The target was transcription elongation factor GreA from Verrucomicrobiota.

Target sequence: MDKQALRQAILFALENELTLIAEAANTARDEATNEESRAEDRFDMRSQSAAYLAAGQAKLAGELQAAIAAYRSMPLRAFDVGEPVAIGALVTLETKGKRTLYFFGPQHGGIEVKVGEVPVTVVTGASPLGRQLLGRRIGDSVNLPGRSGTAVPHQVITVA

Starting binder sequence: SRWMEKLFEAMEEEKESNPEAWEKLFRVALFLSEDQFERAIGIIEIFKILRKKIRSKEEAEELLRRLKELARGSGLPKAIEEVLELLIEEEERR

This is the structural model for those sequences.
Amino acid sequence: MDKQALRQAILFALENELTLIAEAANTARDEATNEESRAEDRFDMRSQSAAYLAAGQAKLAGELQAAIAAYRSMPLRAFDVGEPVAIGALVTLETKGKRTLYFFGPQHGGIEVKVGEVPVTVVTGASPLGRQLLGRRIGDSVNLPGRSGTAVPHQVITVA
Amino acid sequence: SRWMEKLFEAMEEEKESNPEAWEKLFRVALFLSEDQFERAIGIIEIFKILRKKIRSKEEAEELLRRLKELARGSGLPKAIEEVLELLIEEEERR
């Protein structure tokens, strides 16, 4: 997989999210000042929406801008066989014969992108999966909670 | 971490009644930071408060549109919007 293409796909997604933050904030502001903002039912919905956006908007924008900067400056490299998962690693996990591809990114986990037709999900060390993946090697297992909360083992198949 | 407790509290009912939505949230939560997860759970709690007031399909569609705007304004992955879609679809069947 071409890591340069992967980085560009991630950057494109992050830049689109930054644009959408402004759109969502403007919509909430318009609805909060609109005469439709009345009565318990409608007022409650608008009040909670506006409060949520106002409380976190600047922090979210800053986090997103920091993530963009981090991906632009991140060194792209290949990982050798036996090298542990770290930032920049492309990791394949397998459970029950199904393989899923992850990219260990510096920030902003949960992004899903495609390079060609191959889906890749970003994971970071700040997430449950990422905390378990960091430092693992080919052949190691990580345990993810299943539907019941019971651990389901996943094998590390590749680290590239 | 308290991720599993918060997920179980927020979506306990959906584990049985809307397993597709529950599973999708559970899977995306594995990739979320604490801040992202808190925001996602908060939006779902807003949905649960407001769904009690839905009386028509038109109101359900408007709630969905506004919750998607909240998710985008909260810097959450698109998968959260998909969870919200599944939650609203189930509510429309009731």

All structures and outcomes below were computationally predicted, and none has been verified by experiment.

## Round 1: P77N

P77N shifted predicted binding downward from that of the starting design. The binder's loop residue P77 had packed against target G110, whereas the asparagine variant could not be placed reliably on the target. Proline restricts the backbone, so its removal may have disturbed the loop as well as the contact.

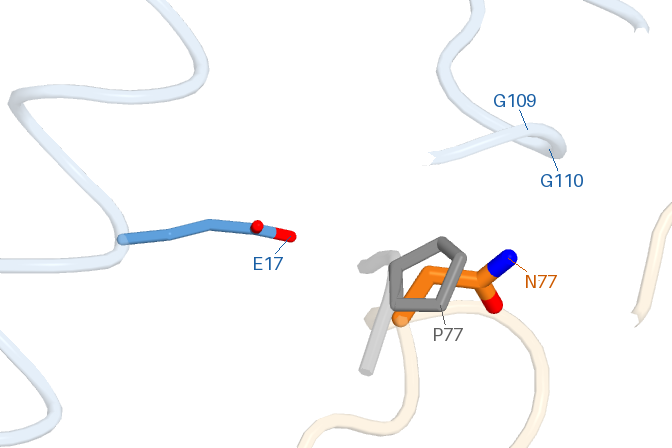
Binder substitution P77N beside target E17, G109 and G110, with the old side chain gray, the new one orange and target residues blue. Throughout, dashed lines are the polar contacts of just the one model drawn; the text follows the consensus of the predictions, so the two can differ.

## Round 2: G75H

G75H was predicted to hurt binding severely. G75, in the same binder loop, had only grazed target E17, L60 and H108, and histidine left the binding arrangement uncertain. The site may have lacked room for a ring or needed a backbone conformation that glycine adopts more easily.

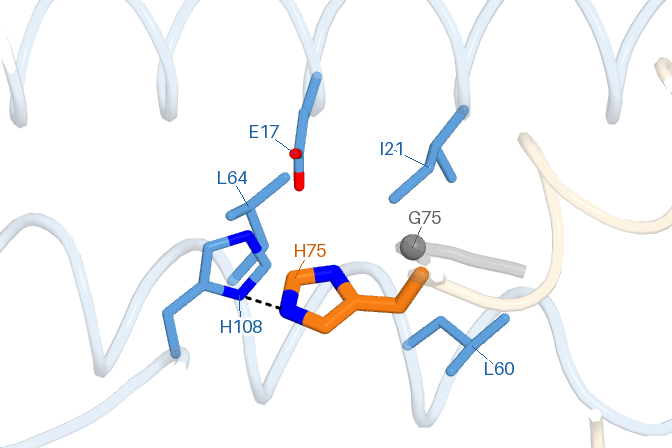
G75H with target E17, I21, L60, L64 and H108.

## Round 3: P77L

The P77L variant was expected to bind less avidly than the starting design. Leucine preserved the nonpolar character of the proline beside target G110, but again no dependable complex emerged. Since polar and nonpolar replacements both fared worse, the shape of proline probably mattered more than its hydrophobicity.

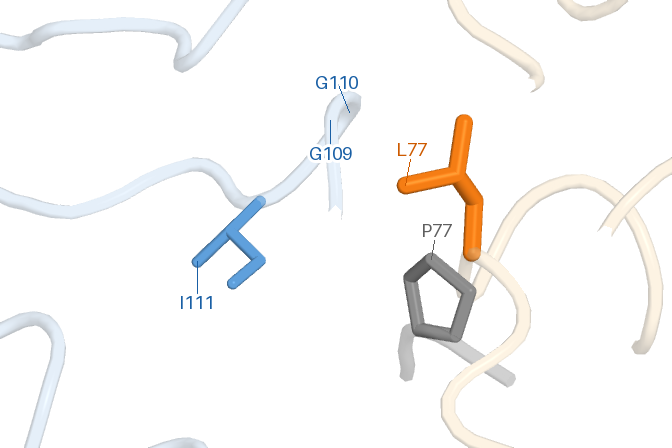
P77L with target G109, G110 and I111.

## Round 4: K15R/E69I

With K15R/E69I, the binder's predicted hold tightened greatly, and both substitutions were carried forward. In helix 4, E69 had only brushed target A24, whereas isoleucine packed against it, a natural partner for alanine's methyl group. In helix 1, the marginal contact of K15 with target R147 gave way to no persistent contact. Elsewhere, binder I54 gained packing on target F43 and binder E23 hydrogen-bonded to the backbone of target R147. The new nonpolar contact at position 69 was a plausible contributor, but neither substitution was tested alone.

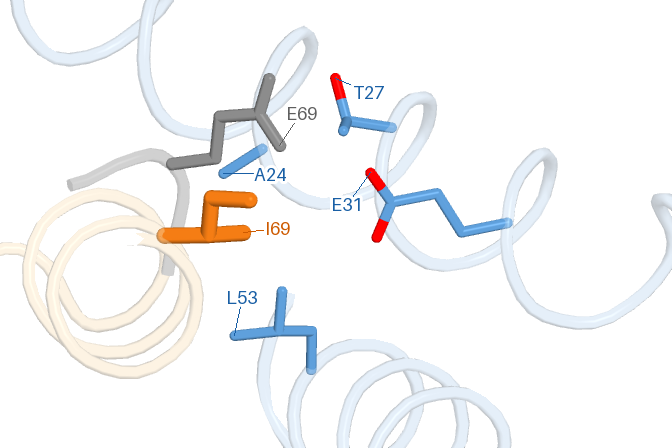
E69I with target A24, T27, E31 and L53.

## Round 5: R66K/R72H

R66K/R72H moved predicted binding sharply downward from the best design so far. In helix 4, K66 retained the arginine's salt bridge with target D41 and its packing on M45, but no longer packed on target R46. Binder position 72 remained at the fringe of target I21 and A24. Binder E23 lost its hydrogen bond to target R147. Preserving the charge at position 66 was thus insufficient in this pair, although the loss could not be assigned to either substitution.

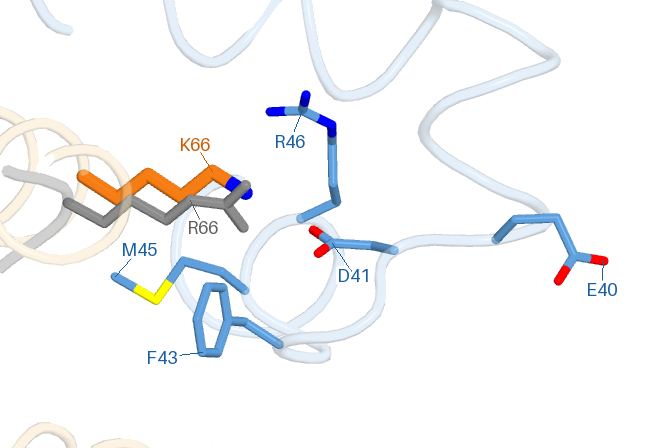
R66K with target D41, F43, M45 and R46.

## Round 6: R55K/I69R

R55K/I69R did substantial harm to predicted binding. The binder's loop residue R55 had packed against target R42 despite their like charges, and I69 against target A24. Neither replacement kept a stable contact, and the salt bridge from binder R65 to target E31 disappeared. The result was consistent with a nonpolar preference at position 69, though R55K may also have contributed.

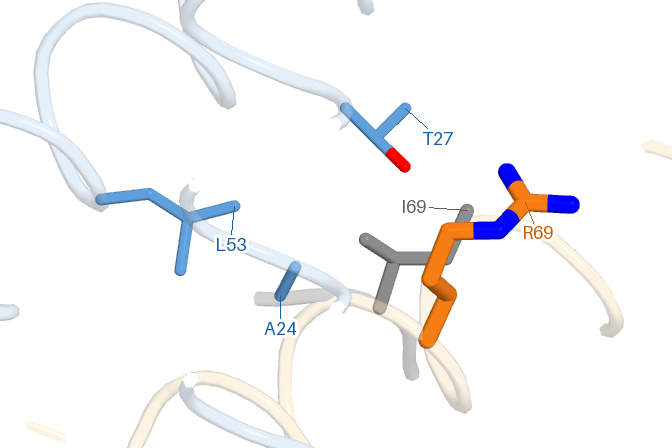
I69R with target A24, T27 and L53.

## Round 7: F37M/I44V

The F37M/I44V variant was expected to bind about as avidly as the best design so far and was not retained. Neither original residue, both in helix 3, had touched the target consistently. The flexible M37 reached target P128, while V44 stayed out of contact. The added packing brought no evident net benefit.

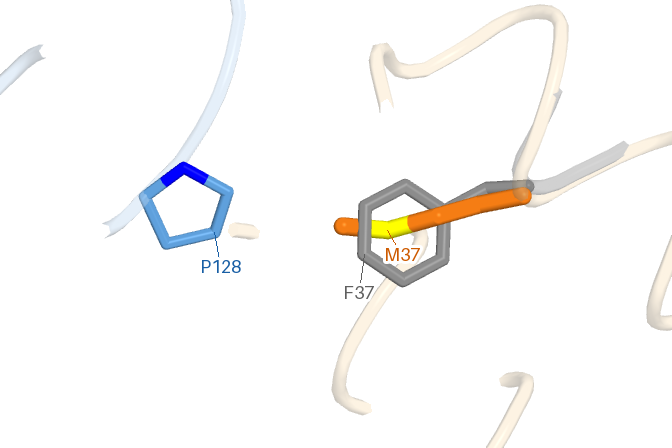
F37M with target P128.

## Round 8: L50I/I54V

With L50I/I54V, the modelled hold was essentially unchanged, and the pair was set aside. At position 50 in helix 3, isoleucine packed on target F43 and M45 as leucine had. In the following loop, the shorter V54 only skimmed target F43, which I54 had packed against. This patch appeared to tolerate modest changes in aliphatic shape.

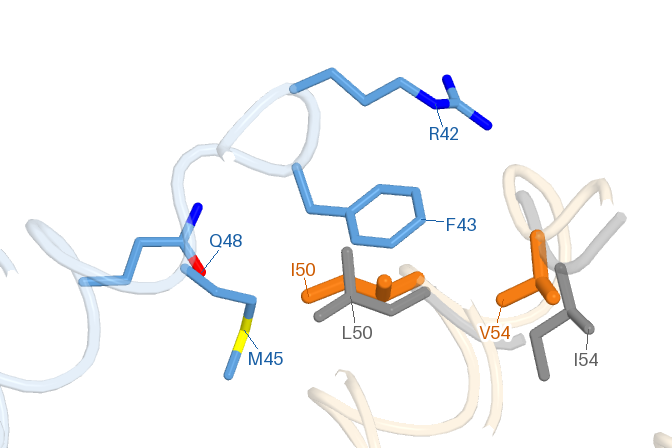
L50I/I54V with target R42, F43, M45 and Q48.

## Round 9: F31I

F31I shifted predicted binding upward and was carried forward. In helix 2, F31 had packed on target Y102, T121, V123 and L129. Isoleucine kept T121 and V123, gave up Y102 and L129, and reached target G110. Nearby, binder W22 and F26 gained packing on target R147 and G146, respectively, and binder E23 exchanged its backbone hydrogen bond to target R147 for a salt bridge. The smaller, branched side chain may have let the helix settle more favorably against the target's strands and adjoining loop.

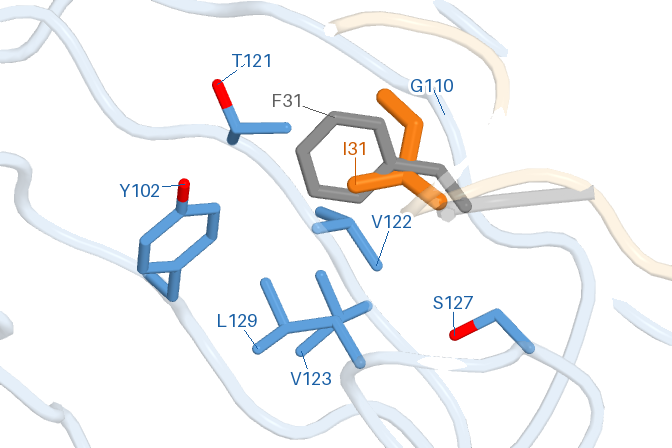
F31I with target Y102, G110, T121, V123 and L129.

## Round 10: I54V/L87F

I54V/L87F neither helped nor hurt predicted binding appreciably and was not kept. V54 packed on target F43 as isoleucine had, while position 87 in helix 5 made no lasting target contact with either side chain. Together with round 8, this suggested that valine was an adequate substitute at position 54.

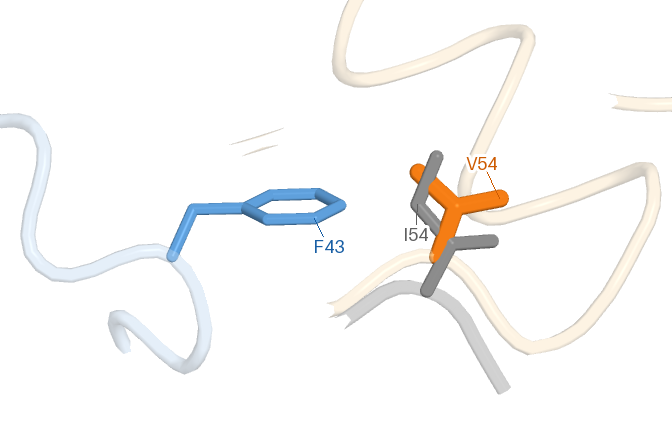
I54V with target F43.

## Round 11: L32Q/E34Q

The L32Q/E34Q variant was expected to bind much like the best design so far, which remained in place. Binder position 32, in a loop, touched target A126, S127 and P128 only lightly with either side chain, and position 34 in helix 3 stayed marginal to target A126. Binder R27 gained a salt bridge with target E112, while binder Q36 lost its hydrogen bond to the backbone of target G109. These changes may have offset each other.

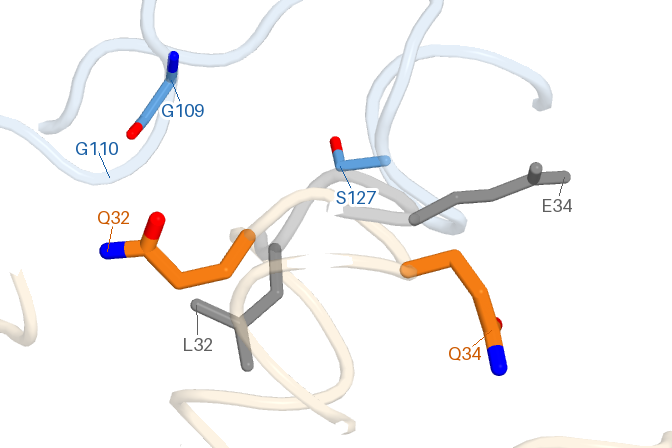
L32Q/E34Q with target G109, G110 and S127.

## Round 12: L50N

With L50N, the predicted hold stayed about the same, and the substitution was not adopted in this round. Asparagine still packed on target F43 but lost leucine's contact with target M45. Tolerance of a polar amide suggested that position 50 did not require a hydrophobic side chain, despite its nonpolar neighbors.

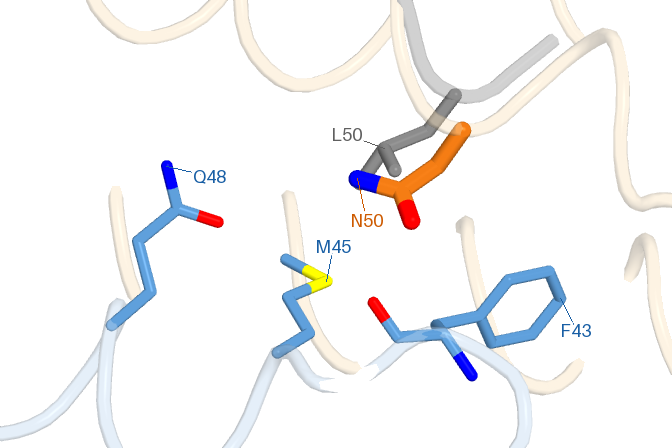
L50N with target F43, M45 and Q48.

## Round 13: L70M

L70M moved predicted binding in neither direction and was not retained. In helix 4, L70 had packed on target S49, Y52 and L53. Methionine kept the first two and exchanged L53 for target M45, while binder R66 lost its salt bridge with target D41. A flexible nonpolar residue of similar size apparently served this helical surface about as well.

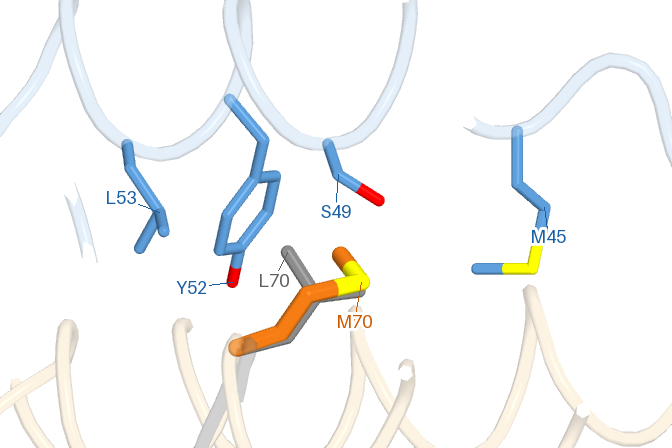
L70M with target M45, S49, Y52 and L53.

## Round 14: D35Y

D35Y was predicted to hurt binding badly. In helix 3, D35 had formed a salt bridge with target K59, although it also lay near the like-charged target E63. The tyrosine variant had no reliably defined position on the target. Loss of the charge pair, the bulk of the ring, or both could have been responsible.

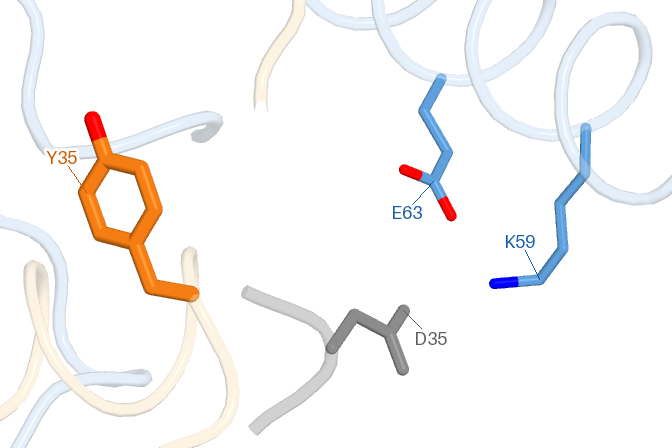
D35Y with target K59 and E63, shown with the variant superimposed on the earlier design's pose.

## Round 15: S74W

The S74W variant was expected to bind far less avidly than the best design so far. S74 in helix 4 had made only glancing contact with target Y52, L53 and L60. Tryptophan packed on target Y52, but binder L70 lost its packing on target L53, and binder R66 its packing on target R46. The large indole may have wedged the helix away from its existing contacts.

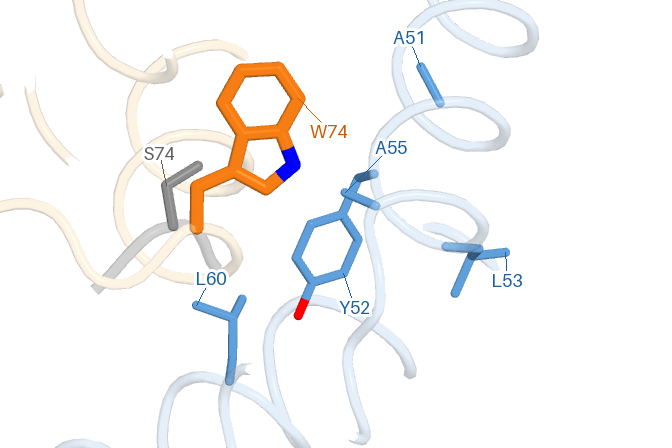
S74W with target A51, Y52, L53, A55 and L60.

## Round 16: I69L

With I69L, the computed hold changed little, and isoleucine was kept. Leucine maintained the packing on target A24 and extended it to target T27 and A28, while binder R39 lost its salt bridge with target E63. Either aliphatic isomer appeared to suit this site.

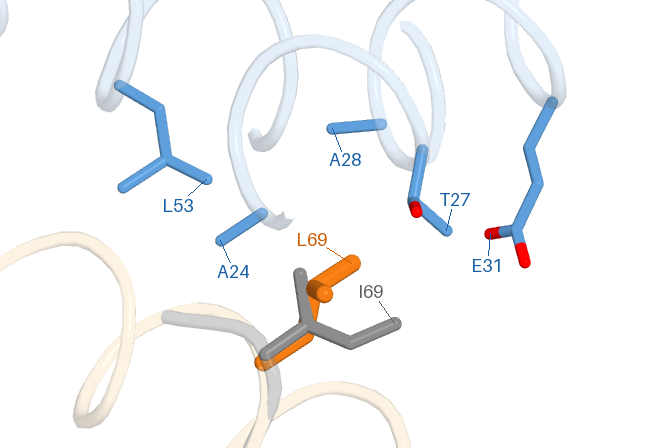
I69L with target A24, T27, A28, E31 and L53.

## Round 17: R39K/P77L

R39K/P77L sent predicted binding steeply downward. R39 in helix 3 had formed a salt bridge with target E63 and a hydrogen bond through its backbone to target Y52, whereas lysine merely grazed target Y52 and L60. Binder D35 also lost its salt bridge with target K59. L77 still packed on target G110, but P77L had been unfavorable in round 3, so the decline could not be attributed to R39K alone.

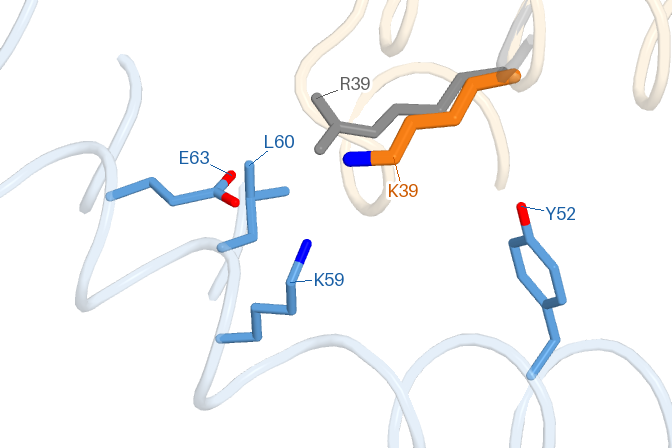
R39K with target Y52, K59, L60 and E63.

## Round 18: W22F/L50N

W22F/L50N helped predicted binding, and both substitutions were kept. F22 in helix 2 packed on target R147 as tryptophan had, and N50 retained packing on target F43 and M45. Binder W3 gained contact with target P128 and P145, and binder L63 with target M45, while binder L70 lost target Y52. Because L50N alone had been neutral on the same design, the gain probably involved W22F, by itself or in combination. The smaller ring may have allowed neighboring helices to sit differently, but the contacts did not establish this.

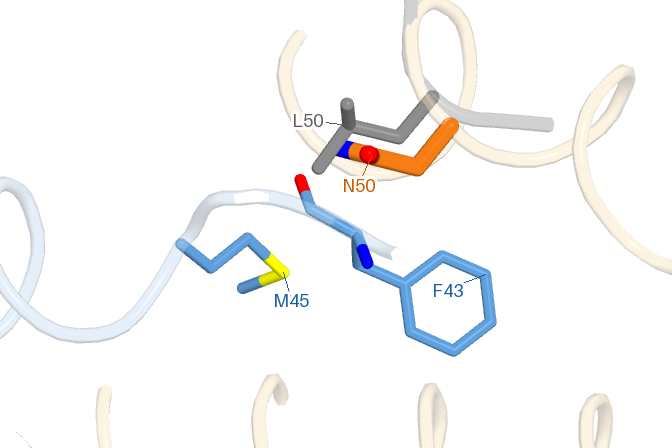
L50N with target F43 and M45.

## The final design

The best design overall carried K15R/W22F/F31I/L50N/E69I. Its interface was modelled with confidence, and it was predicted to bind far better than the starting design.

Final binder sequence: SRWMEKLFEAMEEERESNPEAFEKLFRVALILSEDQFERAIGIIEIFKINRKKIRSKEEAEELLRRLKILARGSGLPKAIEEVLELLIEEEERR

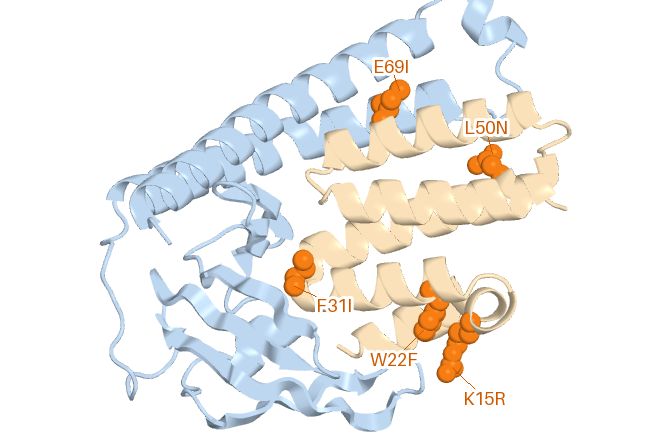
The final complex, with the target pale blue, the binder pale orange and side chains that differ from the start shown as orange spheres.

## What the predictions favored

On one side of the interface, the predictions favored nonpolar binder residues W3, M4, F22, F26 and L30 against target P128 and L144 to R147. Target R147 also paired with binder E23 and accepted a backbone hydrogen bond from binder R15. Binder position 31 did better with isoleucine than phenylalanine against target G110, T121 and V123.

On the other side, the favored design surrounded target F43 and M45 with binder residues including I46, N50, I54 and L63, with position 50 tolerating aliphatic or amide side chains. Medium-sized nonpolar residues suited binder position 69 (isoleucine or leucine) against target A24, and position 70 (leucine or methionine) near target S49.

The predictions also favored keeping binder D35 opposite target K59, along with a small residue at position 74, glycine at 75 and proline at 77. Arginines at binder positions 39, 55 and 66 were the safer choice, although their lysine replacements were tested only in pairs and R39 had no steady contact in the final model. The clearest changes to avoid were bulky rings at binder positions 35, 74 and 75 and replacement of P77.